A Minibinder at the Surface of PorQ

The starting design was a 93-residue minibinder that laid several of its strands against PorQ, a type IX secretion system protein from Bacteroidota.

The target sequence: MQRRSIIFFLFFSGSLQAQTLGGNSVFNFLKLPNTPQLSAMGGVNISSVSNDVGLAFNNPALLSPAMHTQMNTVFNNFYDGVNAYHLSLGYHHAKLNTTFLWGLNYLNYGTLAQTDAAGNLLGSFRPTDWVMQISASRRYLQRWQYGMTVKFIHSNYGQYRSSGIAADVGVLYHDTANALSVSVVAKNMGMQLKKYDGTDPSDLPFDLQAGLSKRLQNSPFGFSITAHHLHQFDLSYNDTVFNNSNGFGNGSSKFSFDKLFRHFVLAANIYLGDKVELAMGYNYLRRKELNIGNSGNGLTGFSMGVSLLLNKLQVRYARSQYQNNTSYNQFGLNISLNQYFGLGKFGERIGW

The starting binder: DDVYIYVNGKFYYQPLKKSLDPKNLKVSSYEDEDGNVVVEVESDNGKKDIVLGKEAKDVDAYIVMPIRDSNGYKYTLTIYVYKDGKVEFDYVR

Co-folded model of the target and the binder:
Amino acid sequence: MQRRSIIFFLFFSGSLQAQTLGGNSVFNFLKLPNTPQLSAMGGVNISSVSNDVGLAFNNPALLSPAMHTQMNTVFNNFYDGVNAYHLSLGYHHAKLNTTFLWGLNYLNYGTLAQTDAAGNLLGSFRPTDWVMQISASRRYLQRWQYGMTVKFIHSNYGQYRSSGIAADVGVLYHDTANALSVSVVAKNMGMQLKKYDGTDPSDLPFDLQAGLSKRLQNSPFGFSITAHHLHQFDLSYNDTVFNNSNGFGNGSSKFSFDKLFRHFVLAANIYLGDKVELAMGYNYLRRKELNIGNSGNGLTGFSMGVSLLLNKLQVRYARSQYQNNTSYNQFGLNISLNQYFGLGKFGERIGW
Amino acid sequence: DDVYIYVNGKFYYQPLKKSLDPKNLKVSSYEDEDGNVVVEVESDNGKKDIVLGKEAKDVDAYIVMPIRDSNGYKYTLTIYVYKDGKVEFDYVR
């Protein structure tokens, strides 16, 4: 009875992780994009510089004083019955000359049946994942910023619970006049503090990333390219479906443009005046992993989004295609609380 | 549009009538006759003086304001004002 229940839990857990990148690590929900801009650009982007505190949750080097009291809230619809929620808040501390971020991702997978291998109903449970993050960033000279994040991670699958701690470190170079940005981030350096009962310890989803973004001058276009998983040379080896099937021949030693391209995510932006931005993205790794495991449609790995940038409000929507009939839909709002609720608001006493 | 000013943990704002062009943007600071720190922002289409007050001499401060290029694209300008009188700036969309 316990063995049958454990097998069912492991099967369900594997199914959820299979949509993101396979089952080599715990807390794979950390890989999900938290904000519509990130989703629209293919889910992996560390170099797109904008006044969006939600991007700083992903790369702490993007955090700036302009994000002081900026709140980003995001509703995510992912799978039937799976919802994710994001909240982040920026705060600039003047004496430290340091910008901080507090943020939360919360995933609710809905109510699921717990059955044994014979199909007997044992009960129900509500799996959840969440991460709370605290980030700090500082400026260094004219064009450089650096930041770090500490993450507190909790996962609950009924009777099975796990916790972890992790950190990110990021560096950004931003040449404002040429509209060029370059960033490097090491993500999810940490460990599992409490493993699931009856399982072996597992690694966190560590990721070394580098990215470049450029806005084309005198045009409405921008582009970015991001390399992820730089610490791993052969990403096909992390796909247990391919490795078990012997579909790739000699896995790690030989090849190829496919292995190289699995590291890259491409994005393009179209800027329409001062209020509307369009974004699109292509995630090569996501396309290859999801198409092989399922008969996906031709849009797997593609993402798109739209932003409406009003004077005191940013509204964003993004859609990413993951699997056949499965998409990640995000709706997001950004406001600066001190502009709406008068926190620290003054009349006309100082300057002007 | 508004200019946002952050000095010594306090938040201030002022209306902004005309957006500056980021082309040839220059930012400097000086101390006026009354001892106030003043930040001057100048570009091809004009200039703007922003008064931070006397307390900005002893602490770092920053300013956030919109700017617009000749094609109408809006950027967020951040100006970093250091207590030794140095200024730096950055802008993003």

Its first two strands met the target around H68, N338 and Q339. Strands 6 and 7 reached P65, R215 and D274, while strand 8 ran past R139, H174 and T176. Every structure and binding outcome here was computed, with no measured affinity behind it. Each step edited the binder's best version so far, the incumbent.

Step 1 combined K10M, at a lysine with no stable target contact, and Y91S, at a strand 8 tyrosine resting on the target's T176. The predicted interface became far weaker. No reliable pose emerged; losing the ring may have mattered, but the two edits could not be separated.

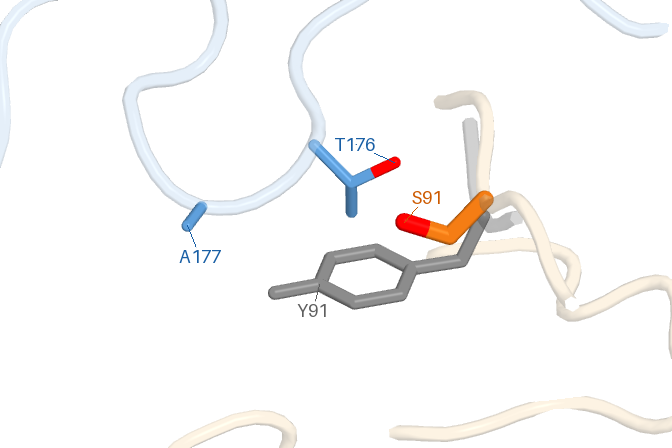
Y91S beside target T176 and A177, with the old side chain gray, the new one orange and target residues blue. Each close-up shows one of several predicted models, with close polar atoms joined by dashes; some don't hold up in repeat predictions, and the text doesn't count them.

Step 2 made F11Y and K74F, where the old side chains lay against the target's N338 and D274, respectively. The computed verdict was worsened binding. The binder's placement was uncertain, though removing a positive charge beside an aspartate was a plausible cost.

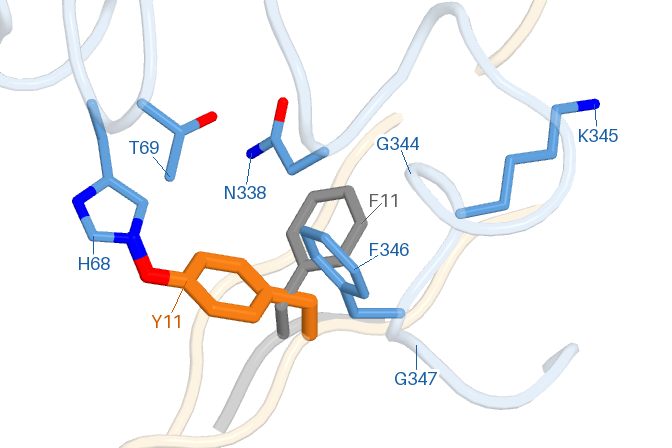
F11Y with target H68, N338 and G344 through G347.

Step 3 paired Y62F with K74R. On strand 6, Y62 touched the target's P65 and H92 and hydrogen-bonded to the P65 backbone; on strand 7, K74 met D274. The predicted effect was a large improvement, making this the incumbent. F62 kept the packing without the hydrogen bond, R74 stayed on D274, and binder R93 traded packing on target E277 for a bond to the V276 backbone. Perhaps the proline patch preferred a less polar ring, or arginine's broad charged group better suited the aspartate.

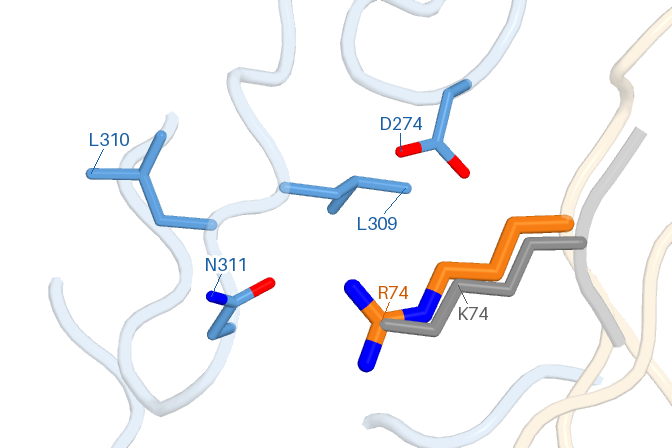
K74R near target D274, L310 and N311.

Step 4 brought K48E, at a position without lasting target contact, and F62Y, at the ring on the target's P65 and H92. Under these edits, the modelled interface weakened. Y62 packed as before without regaining its hydrogen bond, and binder R93 lost its bond to V276. Since E48 found no partner, the restored hydroxyl was the likelier cause, though a charge effect remained possible.

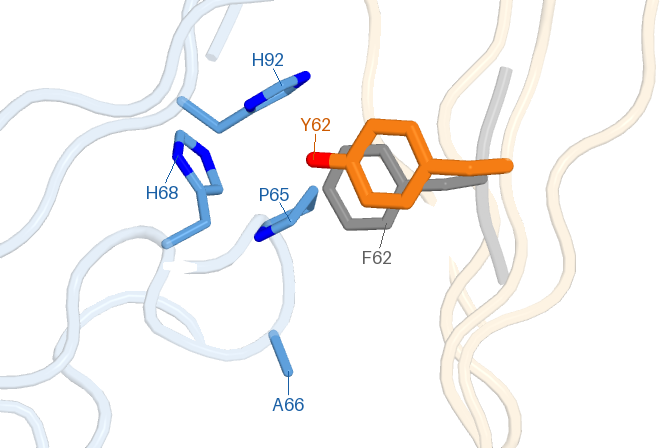
F62Y among target P65, A66, H68 and H92.

Step 5 tried F11Y and R74L, at the residues touching target N338 and D274. Binding was predicted to worsen greatly. Y11 added a hydrogen bond to N338 and L74 still touched D274, so the contacts offered little explanation. A nonpolar side chain may have been a poor neighbour for that carboxylate, but F11Y was also present, just as in step 2.

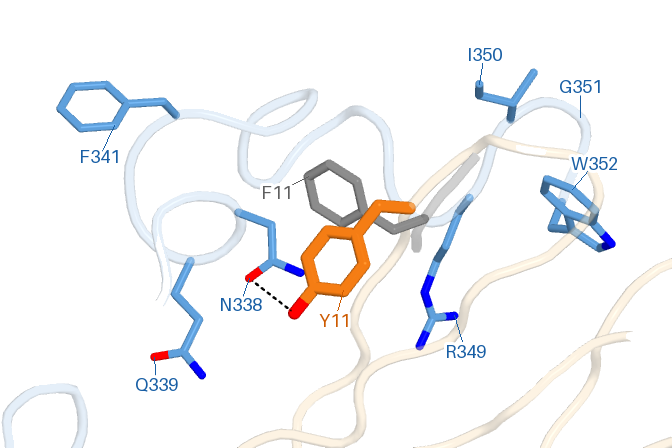
F11Y near target N338, Q339, F341 and I350.

Step 6 made Y75M and Y80I on strand 7. Y75 had leaned on and hydrogen-bonded to the target's R215, while Y80 covered P65 and R139. The effect on computed binding was a large reduction, with no trustworthy pose. Flat rings pack well against arginine and proline, and the replacements probably could not reproduce that fit.

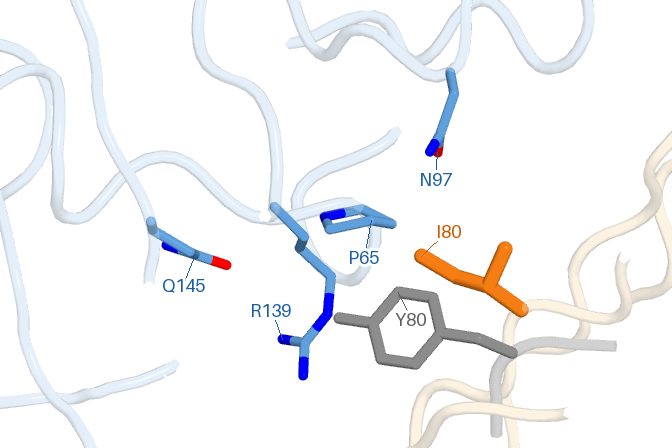
Y80I with target P65, N97, R139 and Q145.

Step 7 joined R68Y, at an arginine salt-bridged to target D274, with F89T, at a ring that only grazed Q142. The predicted interface grew much weaker, and its geometry was unresolved. Tyrosine could not supply the salt bridge, and F89 may have supported the binder's own fold.

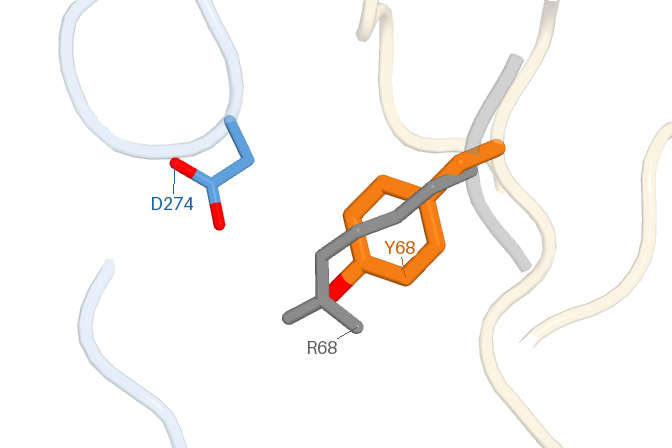
R68Y beside target D274.

Step 8 was D90S alone, at the strand 8 aspartate hydrogen-bonded to the target's H174 and T176. The modelled verdict was poorer binding. S90 merely brushed those residues and R139. Serine, shorter and uncharged, apparently could not hold the same bonds, and a new one from binder Y91's backbone to T176 did not compensate.

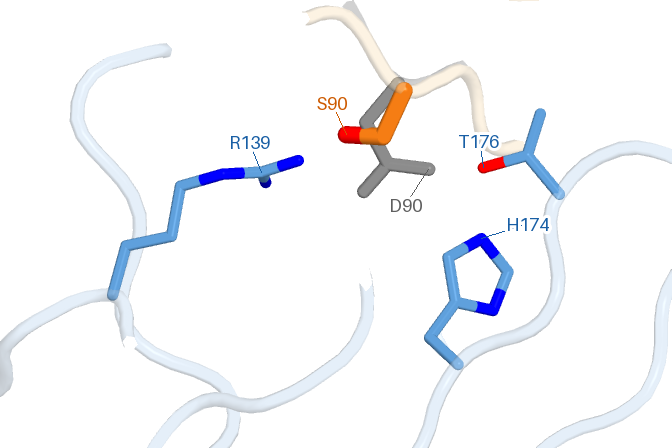
D90S with target R139, H174 and T176.

Step 9 introduced Y73D and Y91I. Y73 had nestled against the target's R215, P220, Y271 and G273, and Y91 against T176. Against the incumbent, predicted binding fell sharply. Yet D73 formed a salt bridge with R215 and a hydrogen bond to the G273 backbone, while I91 kept T176 and bonded through its backbone to H174. The new polar links seemingly could not repay the lost aromatic surface.

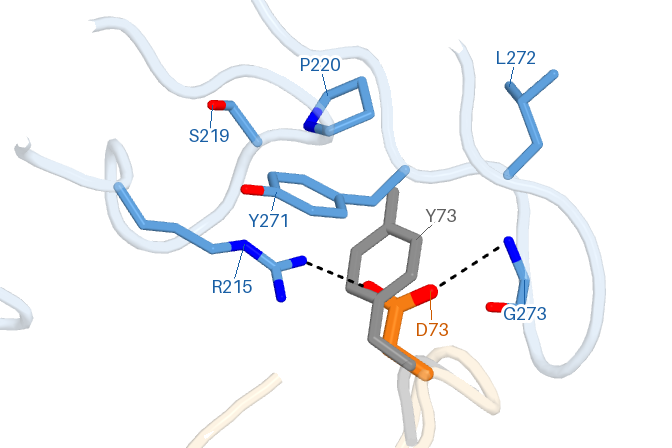
Y73D among target R215, P220, Y271 and G273.

Step 10 made F89L, at the light contact with target Q142, and D90N, at the hydrogen bonds to H174 and T176. The computed interface became far weaker, leaving no dependable pose. Together with step 8, this suggested that position 90 needed its carboxylate, although F89L could have contributed.

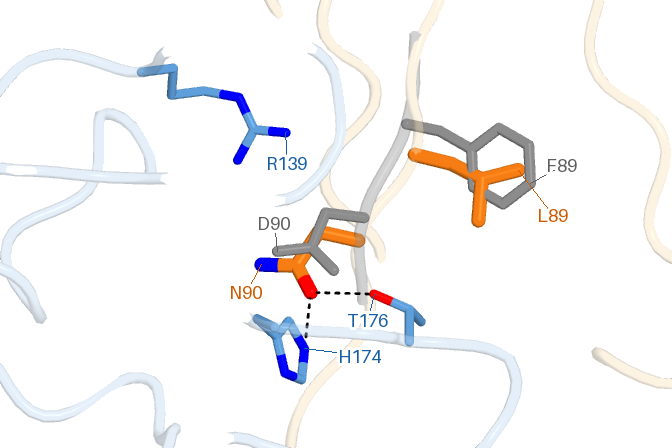
D90N and F89L near target R139, H174 and T176.

Step 11 tried Y4I and F11M, at rings lying on the target's Q339 and N338. Predicted binding held about steady, and the incumbent stayed. Both replacements kept those contacts, and M11 also reached H68 and made a backbone hydrogen bond with G344. Other hydrophobic side chains apparently sufficed here.

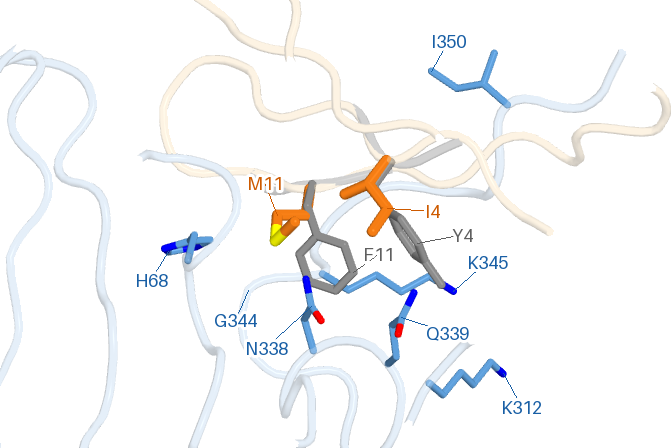
F11M and Y4I with target H68, N338, Q339 and G344.

Step 12 combined F89S and Y91T, where the rings had skimmed target Q142 and pressed on T176. The expected effect on binding was a steep reduction, and the binder could not be placed with confidence. Swapping two large rings for small polar groups may have unsettled strand 8.

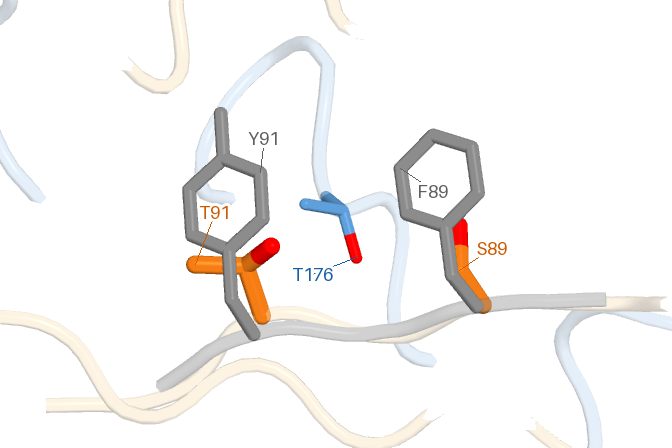
Y91T and F89S beside target T176.

Step 13 was Y6E alone, at the strand 1 tyrosine against the target's H68. Under this edit, the modelled interface became much weaker. E6 left H68 and only just reached A94, and binder Y75 lost its packing on R215. A carboxylate was probably no substitute for a ring against histidine.

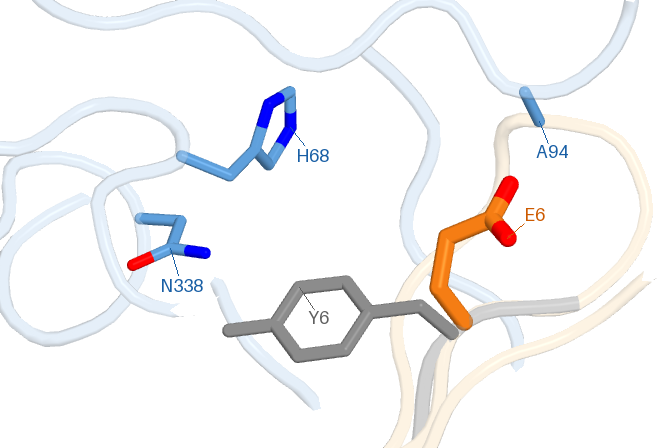
Y6E near target H68, A94 and N338.

Step 14 paired D60T, at a loop residue with no consistent target contact, with R74K, beside target D274. The predicted verdict was worse binding. T60 grazed N97, and K74 still met D274. This fit a preference for arginine at 74, but the threonine could equally have been responsible.

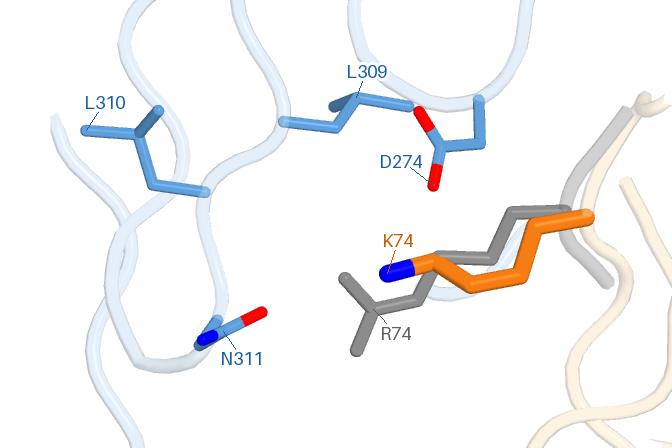
R74K with target D274, L310 and N311.

Step 15 made K10D and E88Q. K10 had no regular partner, while E88 formed a salt bridge with the target's R139 and touched Q142. The computed effect was an improvement, and both edits entered the incumbent. Q88 hydrogen-bonded to R139 and kept Q142, and D10 lightly touched K345. Binder D2 gained a salt bridge with K312, and F11 spread onto Q339 and G344. Reversing a charge near K345 may have helped the first strands settle. The bond from binder R93 to V276 vanished here, as in several losing steps, so it was probably dispensable.

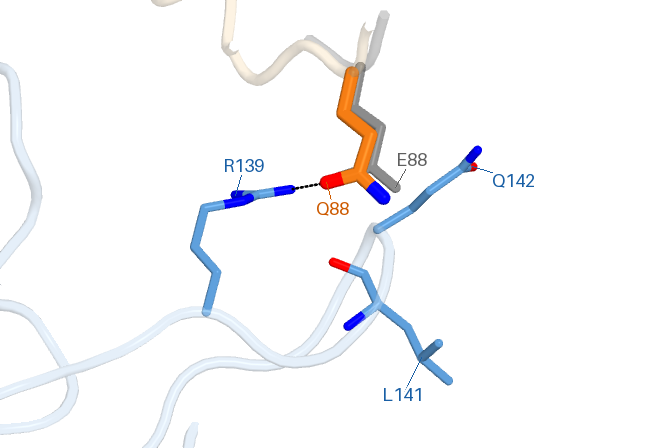
E88Q beside target R139, L141 and Q142.

Step 16 was D60N alone, at the loop aspartate that now brushed the target's N97. The predicted interface became stronger, and the edit was kept. N60 packed against N97 and hydrogen-bonded to the A94 backbone, likely because an amide can donate a hydrogen bond where a carboxylate cannot. Elsewhere, binder Y6 bonded to N338, Q14 bonded to the G347 backbone, and F62 reached H68.

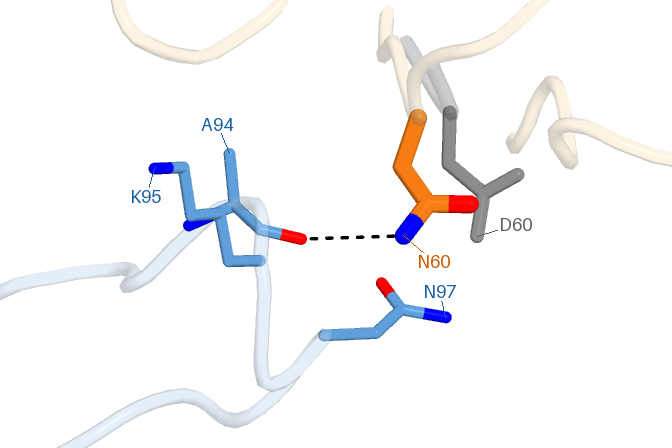
D60N with target A94, K95 and N97.

That design was the best overall, carrying K10D, D60N, Y62F, K74R and E88Q. It was predicted to bind far better than the start, with a confidently modelled interface.

The final binder: DDVYIYVNGDFYYQPLKKSLDPKNLKVSSYEDEDGNVVVEVESDNGKKDIVLGKEAKDVNAFIVMPIRDSNGYRYTLTIYVYKDGKVQFDYVR

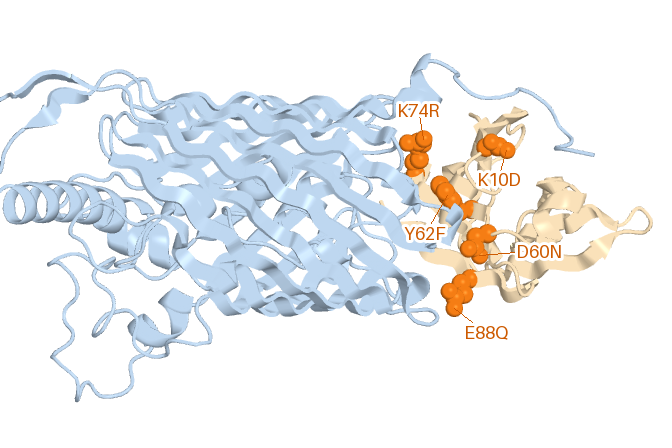
The whole final complex, with the target pale blue, the binder pale orange and side chains that differ from the start as orange spheres.

What the predictions favored against PorQ was, first, aromatic packing: binder Y6 on target H68, F62 on P65 and H92, Y73 on P220 and Y271, Y75 on R215, Y80 on P65 and R139, and Y91 on T176. Only Y6 was tested alone among these. They also favored arginines at 68 and 74 beside target D274, again from paired edits. Single edits supported aspartate at 90 for H174 and T176, and asparagine at 60 for the A94 backbone. Aspartate at 10 and glutamine at 88 helped as a pair, and the final strand 2 made backbone bonds with the target's K345 and G347.

Binder positions 4 and 11 tolerated isoleucine and methionine together. The predictions disfavored designs that removed positive charge beside D274, replaced D90, shrank the rings at 89 and 91, or traded a well-seated ring for an acid, even when that bought a new salt bridge.